Fitting a nanobody to a helix and loop on CSEP0081

A surface made mostly of small side chains and methionines gives a binder an awkward chemical problem. Nonpolar patches reward a close fit but offer little sense of direction, while the polar groups among them give up their water cheaply only if a partner arrives at the right angle. The site considered here, on the putative effector CSEP0081 from Blumeria hordei, combined a helix carrying a glutamate with a largely nonpolar loop. All structures and changes in binding described below were computational predictions, and none was checked by measurement.

The target sequence was: MKFSNIPEITTILSLFTSLCATQGVNSGNAKYNCSGVIFYSESINASTAMASTINIGSLNGYPAPYPVYGLSGTAPYHLFPMVKDVMVYAGGVVSKFFLIIDINDIEQGMVYVREGYEGYLPCTAM

The starting nanobody was: QVQLVESGGGLVQAGGSLRLSCAASGSISNILLSGWYRQAPGKQRELVAAITGAGSPTYADSVKGRFTLSRDNAKNTVYLQMNSLKPEDTAVYYCNVNIGTAYWGQGTQVTVSS

Modelled complex:
């Protein structure tokens, strides 16, 4: 039974509204592009808050030391996992994306790993 | 200038339920993350459950399926419904609200007897 345009439009709108209401990982401004994966400000800000709140290493080894210098924040830095479509990492499988947090709990960008490359690659600020 | 008032802790038998509340007041805007952490004697403070400003909850693996975090934005209150409680859940539970600065409650004791 094919319904009129009005029922289909209402159904599509209801699904669209439901998806928008439940898909918070894309909330806020697009902030970093990590090899085509976009991370948005609400997820970044909430993840920064999480990383600053828990003890170093207490969540599957994270936050983990990131021994680099020359970033705009204040060393030492730590990495915290970021996972596509996950608002805030809370344990489990670690993907290839990481948030950089300085000693003052200020976010300093993101990095990612790539197969066949040793080390971290910077995500592009948007 | 955020004040947090925790309530709902207490003594409960294993398998029982408790509901913790954390009411926030003061200069509250742009909540980045709020939720619950716990610390048992001799252990590090650990995440229990947290919810973002947009309302996306996340849970520690040890509590998934048993605990439910919810938020009442009209009351600036987060709730932790704790079901199927185990003696291992015994801890002081702390509410945390982060608006760029972290604020903590005083903690509420949850004791689960076997």
């Amino acid at each position: 039974m094919k319904f009129s345009n009005i029922p289909e439009i209402t159904t599509i709108l209801s699904l669209f509204t439901s998806l928008c209401a439940t898909q918070g990982v894309n909330s806020g401004n697009a902030k970093y592009n990590c090899s085509g994966v976009i991370f948005y400000s609400e997820s970044i800000n909430a993840s920064t808050a999480m990383a600053s709140t828990i003890n170093i290493g207490s969540l599957n080894g994270y936050p983990a030391p990131y021994p680099v210098y020359g970033l705009s924040g204040t060393a030492p830095y730590h990495l915290f996992p970021m996972v596509k479509d996950v608002m805030v990492y809370a344990g489990g499988v670690v993907s290839k994306f990481f948030l950089i947090i300085d000693i003052n709990d200020i976010e300093q960008g993101m990095v990612y790993v790539r197969e066949g490359y040793e080390g971290y690659l910077p995500c592009t600020a948007m | 200038q955020v004040q947090l008032v925790e309530s709902g802790g207490g003594l409960v038998q294993a398998g029982g339920s408790l509901r913790l509340s954390c009411a926030a007041s003061g200069s509250i805007s742009n909540i980045l993350l709020s939720g619950w952490y716990r610390q048992a004697p001799g252990k590090q403070r650990e995440l229990v459950a947290a919810i973002t400003g947009a309302g996306s909850p996340t849970y520690a693996d040890s509590v998934k399926g048993r605990f439910t975090l919810s938020r009442d934005n009209a009351k600036n209150t987060v709730y932790l419904q704790m079901n199927s409680l185990k003696p291992e859940d015994t801890a002081v539970y702390y509410c945390n609200v982060n608006i760029g600065t972290a604020y903590w409650g005083q903690g509420t004791q949850v004791t689960v007897s076997s």

Residues are numbered sequentially along each chain, without an antibody numbering scheme. In the starting model, the binder's L33 in CDR1 lay against target A49 and M50, and N98 in CDR3 also touched A49. From the framework, Y37 and W104 met target T53, while L47 reached M50 and A90. In CDR2, the T52 side chain and the backbone of G53 and A54 hydrogen bonded to target E42, with S56 and T58 resting on target M87 and A90, respectively. A script chose the edits, applying each set to the current lead, which at first was this starting design.

The first variant, G53K+N96Q, was predicted to bind much more weakly. The binder's G53 had offered its backbone to target E42, while N96 in CDR3 only grazed target T53. The variant could not be placed on the target with confidence, so its contacts were unknown. Lysine might seem a natural partner for glutamate, but a tight turn may need glycine's flexibility more than it needs a charge.

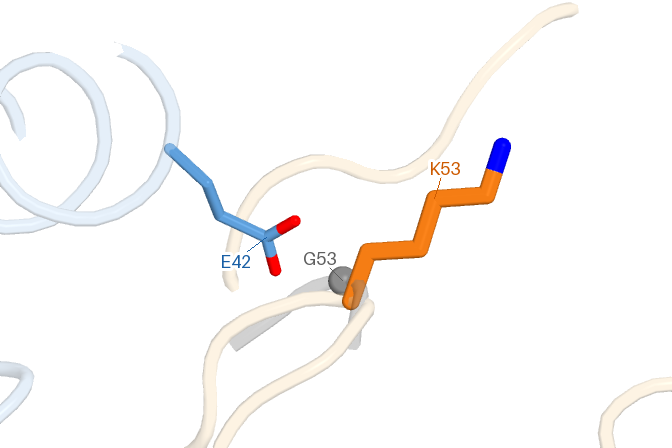
G53K near target E42, overlaid on the earlier pose, with the old side chain in gray, the new one in orange and target residues in blue. The close-ups each come from a single predicted structure, whose polar contacts are dashed; only those that persist from model to model count as bonds in the text.

L33I+S56N was predicted to be neutral, and the starting design stayed. Isoleucine kept the contacts with target A49 and M50 and added V88. The binder's N56 still lay on target M87 and formed a hydrogen bond to the backbone of target Q23. These extra contacts brought no net gain, though the site evidently had room for an isomer of leucine.

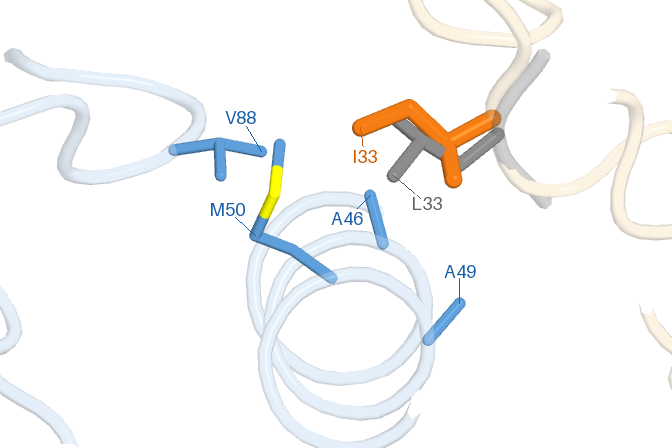
L33I beside target A46, A49, M50 and V88.

L32R+A54Y gave a far poorer predicted binder. L32 in CDR1 had skimmed target N45, A46 and A49, and the binder's A54 had sat directly against E42. No reliable pose emerged. Both replacements were large, and tyrosine may have crowded the turn around the glutamate, although arginine could also have been responsible.

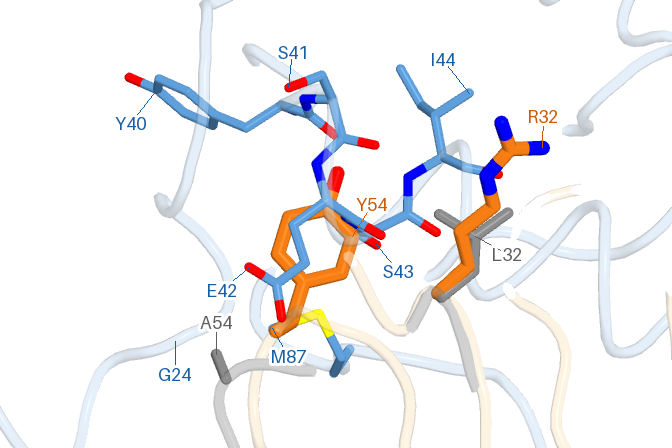
A54Y and L32R overlaid on the earlier pose, with target residues including G24, E42, S43 and M87.

The pair A54G+T58R was predicted to be strongly deleterious. Glycine removed the methyl group that had touched target E42, and arginine put a long, charged chain where threonine had met target A90. The binding mode became uncertain. A looser turn or a charge stranded against a nonpolar loop would each be a plausible cause.

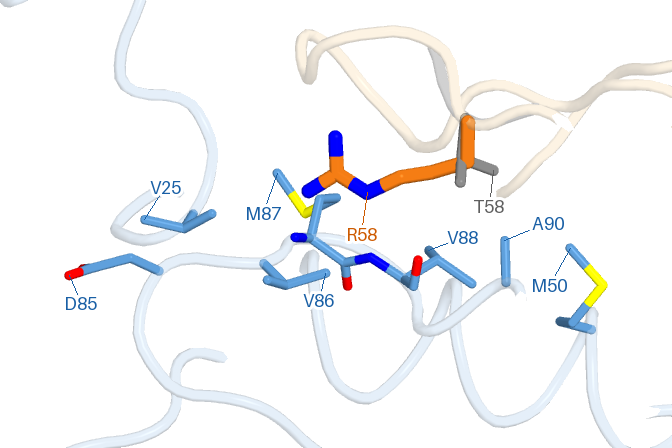
T58R overlaid on the earlier pose near target M87, V88 and A90.

S56N+T58N was predicted to bind more tightly and became the current lead. The binder's N56 kept serine's contact with target M87 and added a hydrogen bond to the backbone of V86. N58 exchanged threonine's contact with target A90 for packing against V88 and a hydrogen bond to its backbone. Even a nonpolar loop has polar main-chain groups, which a short amide can reach. S56N had already appeared in a neutral pair, which hints that T58N mattered, but neither was tested alone.

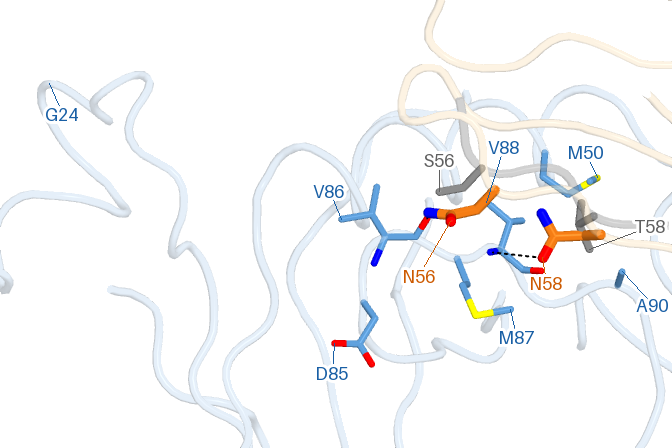
T58N and S56N alongside target V86, M87, V88 and A90.

With L32M+N58W, predicted binding fell sharply. The binder's L32 had been touching target N45, and N58 had been bonded to the V88 backbone. The variant yielded no trustworthy complex. Tryptophan offers plenty of nonpolar surface, but its rigid rings probably could not reproduce the short reach of the amide.

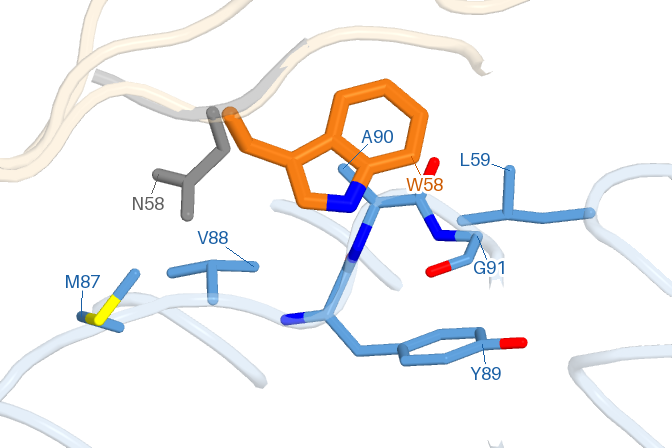
N58W overlaid on the earlier pose near target M87, V88, Y89 and A90.

N56Y+N98L was also a much poorer predicted binder. It replaced the asparagine that linked to target V86 and M87, along with the one lying on target A49, and its placement was unresolved. Leucine might look well suited to an alanine neighbour, but any benefit could have been masked by the bulk of tyrosine against the target loop.

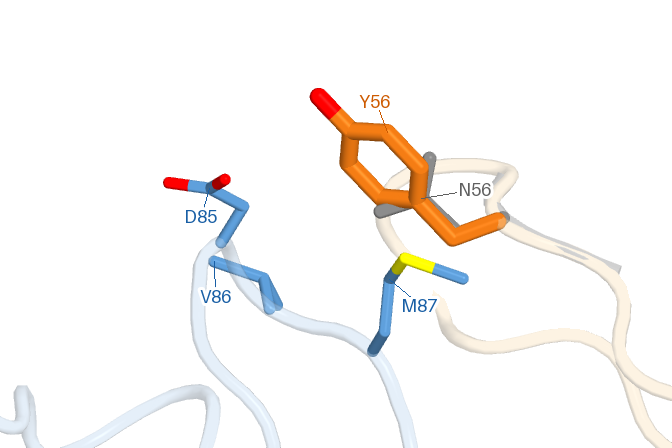
N56Y overlaid on the earlier pose beside target D85, V86 and M87.

Next came L33F+A50I, predicted to bind far more weakly. The binder's L33 had covered target A49 and M50, while its A50 in CDR2 only just reached that same methionine. No dependable pose was found. Enlarging both side chains at once may have overfilled the space over the helix.

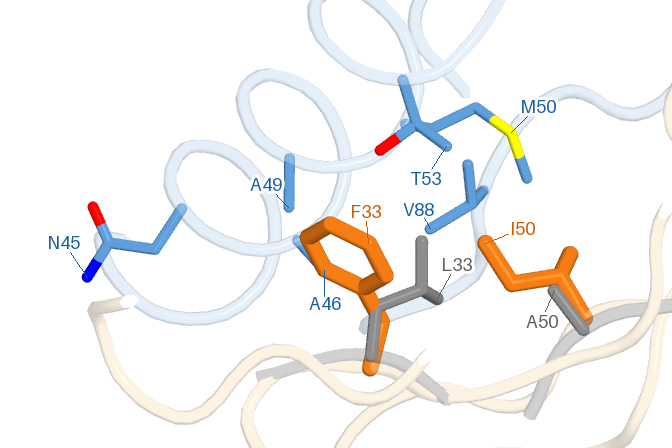
L33F and A50I overlaid on the earlier pose around target A46, A49, M50 and T53.

L33F+A50P was predicted to be highly deleterious too, and again left no credible pose. Phenylalanine was common to both variants, casting suspicion on an aromatic ring over target A49 and M50. Proline, however, removes a backbone NH and could have disturbed the binder's strand by itself.

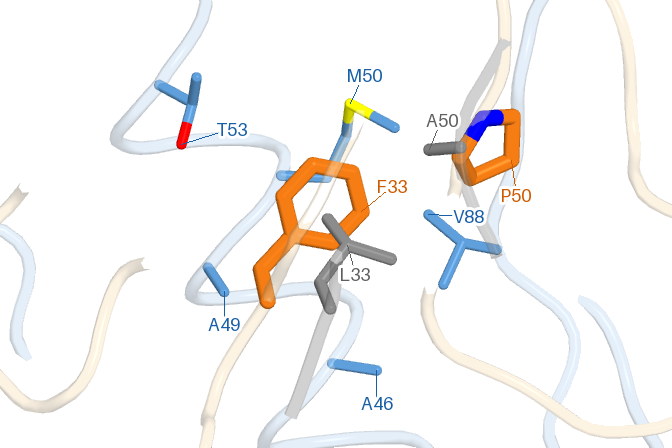
L33F and A50P overlaid on the earlier pose near target A49, M50 and V88.

For L33K+N58I, the prediction was much weaker binding. Lysine brought a charge to the nonpolar patch at target A49 and M50, while isoleucine had no side-chain group to hydrogen bond with the V88 backbone. No convincing complex was available to inspect, but both edits appeared to mismatch the polarity of their partners.

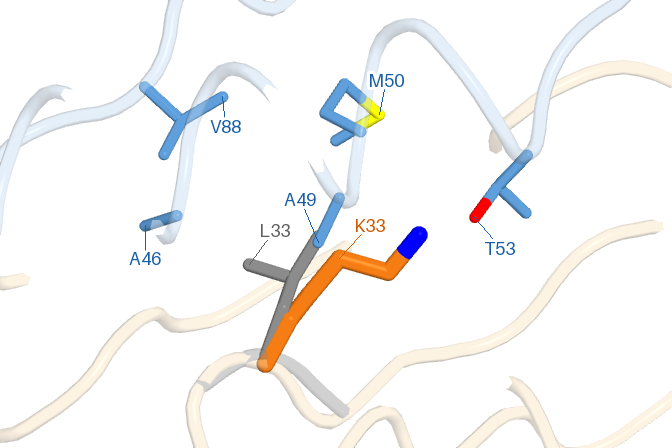
L33K overlaid on the earlier pose facing target A46, A49 and M50.

A50V+I99R produced a far better predicted binder and took over as the current lead. Where the binder's alanine had hardly reached target M50, valine packed against it. Position 99 in CDR3 made no consistent target contact as either isoleucine or arginine. Elsewhere, binder L32 gained contact with A49, and T52 and G53 recovered hydrogen bonds to E42 that the previous lead had lacked, while N56 and N58 lost packing on M87 and V88. Filling a small gap beside the methionine was the most direct explanation, though an indirect contribution from R99 could not be excluded.

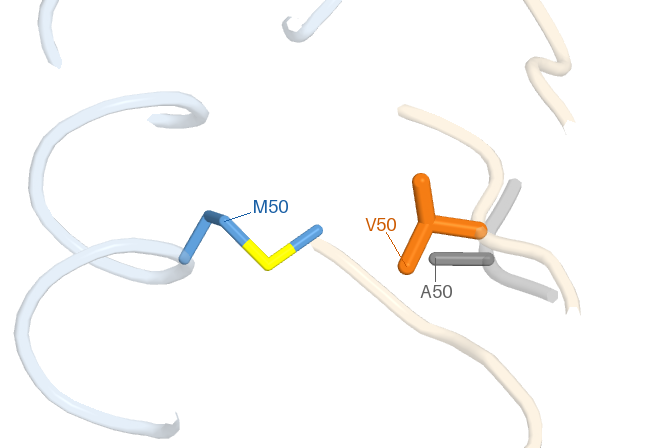
A50V next to target M50.

L33V+N98E was predicted to be very deleterious. Valine shortened the side chain covering target A49 and M50. Glutamate replaced a binder asparagine that by then both touched A49 and hydrogen bonded to target T53. The pose was too uncertain to read, but lost packing or a poorly compensated negative charge could account for the result.

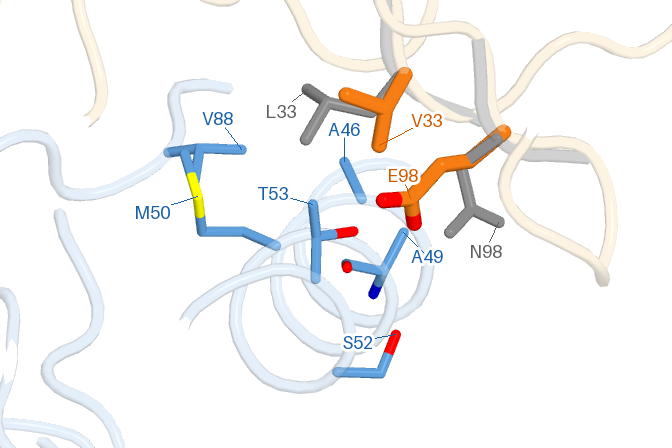
N98E and L33V overlaid on the earlier pose near target A49, M50, S52 and T53.

V50A+N58T, which restored two starting residues, was predicted to bind far more weakly. Alanine again fell almost short of target M50, and the binder's G53 lost its hydrogen bond to E42. Threonine kept a hydrogen bond to the target V88 backbone and contact with A90, but no longer touched M87. Since R99 was still present, it was not enough to sustain the gain, which supported a role for valine without isolating it.

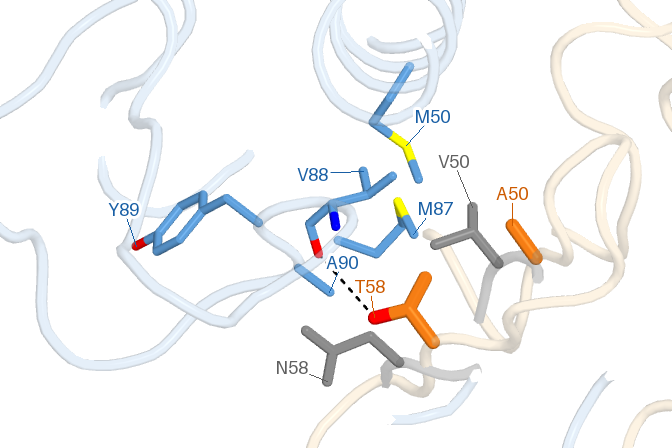
N58T and V50A with target M50, M87, V88 and A90.

A54S+P57I was predicted to be beneficial and was carried forward as the current lead. The binder's S54 kept the backbone hydrogen bond to target E42 and added one through its hydroxyl, a compact donor well suited to a carboxylate. P57 had brushed target M87, whereas I57 made no lasting contact. Nearby, binder T52 and N56 settled onto M87 and moved off A46 and V86, respectively. Serine offered the clearer explanation, but removing proline may also have let CDR2 adjust.

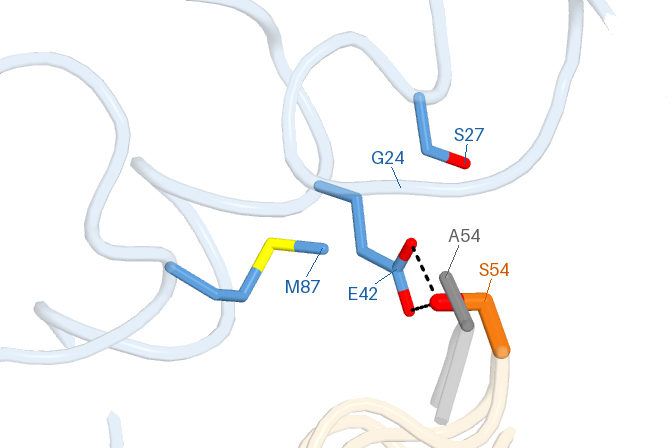
A54S with target G24, S27, E42 and M87.

Under S54A+N58T, the design became a much poorer predicted binder. Alanine preserved the backbone bond to target E42 but lacked the hydroxyl. This time threonine lost the hydrogen bond to the target V88 backbone and made only glancing contact with V88 and A90. The loss of polar links to both helix and loop fitted the outcome, though their shares could not be separated.

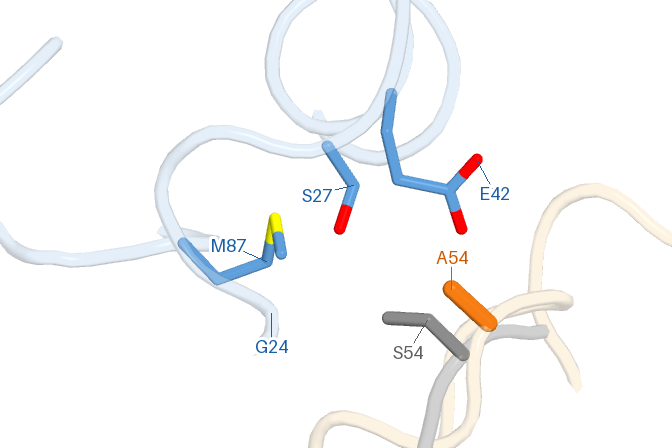
S54A with target G24, S27, E42 and M87.

T52F+S54P was predicted to weaken binding severely. Both original binder residues had hydrogen bonded to target E42, and T52 had also rested on M87. The variant had no well-defined pose. Phenylalanine has no hydroxyl, and proline has neither a hydroxyl nor a backbone NH, so the glutamate was probably left short of donors.

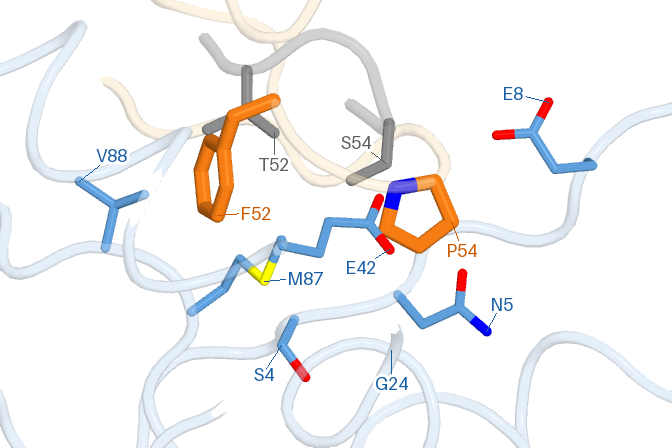
T52F and S54P overlaid on the earlier pose, with target residues including E42, M87 and V88.

S54N+Y59I was predicted to bind more weakly, and the current lead stood. The binder's N54 hydrogen bonded to target E42, S27 and the backbone of G24, while N56 gained bonds to the backbone of target A21 and Q23. Binder position 59 barely reached target A90 with either side chain. However, binder T52 and G53 both lost their bonds to E42, suggesting that the new links did not make up for a disrupted grip on the glutamate.

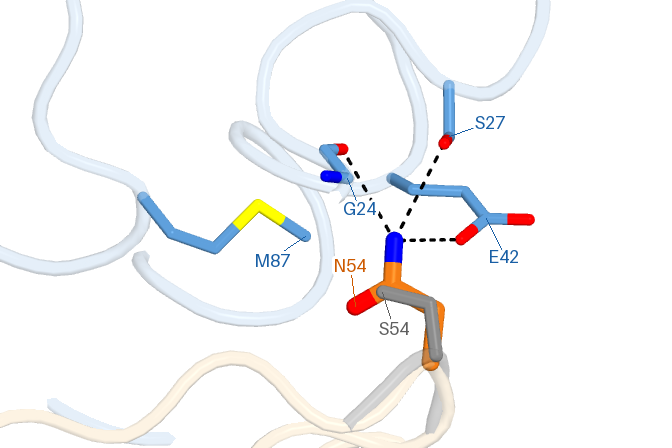
S54N among target G24, S27, E42 and M87.

The best design overall was the one reached with A54S+P57I. It carried A50V+A54S+S56N+P57I+T58N+I99R, had a confidently modelled interface, and was predicted to bind far more tightly than the starting nanobody.

Its sequence was: QVQLVESGGGLVQAGGSLRLSCAASGSISNILLSGWYRQAPGKQRELVAVITGSGNINYADSVKGRFTLSRDNAKNTVYLQMNSLKPEDTAVYYCNVNRGTAYWGQGTQVTVSS

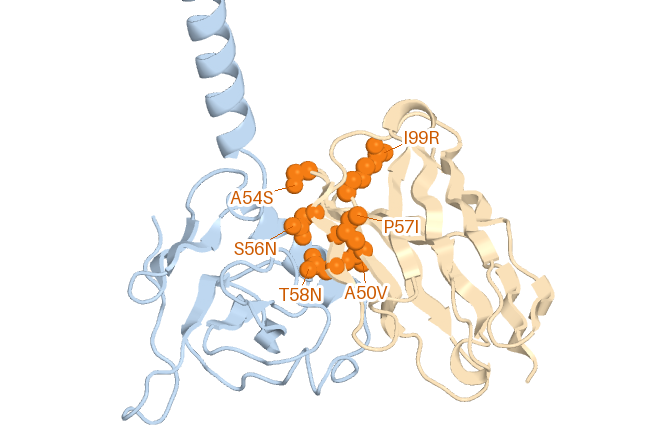
The whole final complex, with the target in pale blue, the binder in pale orange and side chains that differ from the start as orange spheres.

For this target, the predictions favor compact hydrogen bond donors around E42, supplied by binder T52, the backbone of G53, and both the backbone and hydroxyl of S54. Over target A49 and M50 they favor closely fitting aliphatic side chains, with leucine or isoleucine at binder position 33 and valine at 50. Along the target loop they favor asparagine at binder position 58, bonded to the V88 backbone, with N56 lying on M87. Binder N98 and the framework residues Y37, R45, L47 and W104 completed the modelled interface around target A49, M50, T53 and A90, though those framework positions were never varied.

Because edits always came in pairs, the warnings apply to patterns more than to single residues. The predictions argue against aromatic rings or new charges at the close contacts, against proline at binder positions 50 and 54, and against trading the E42 bonds for extra ones at the rim. They favor small adjustments that fill a gap or give an existing polar group a partner.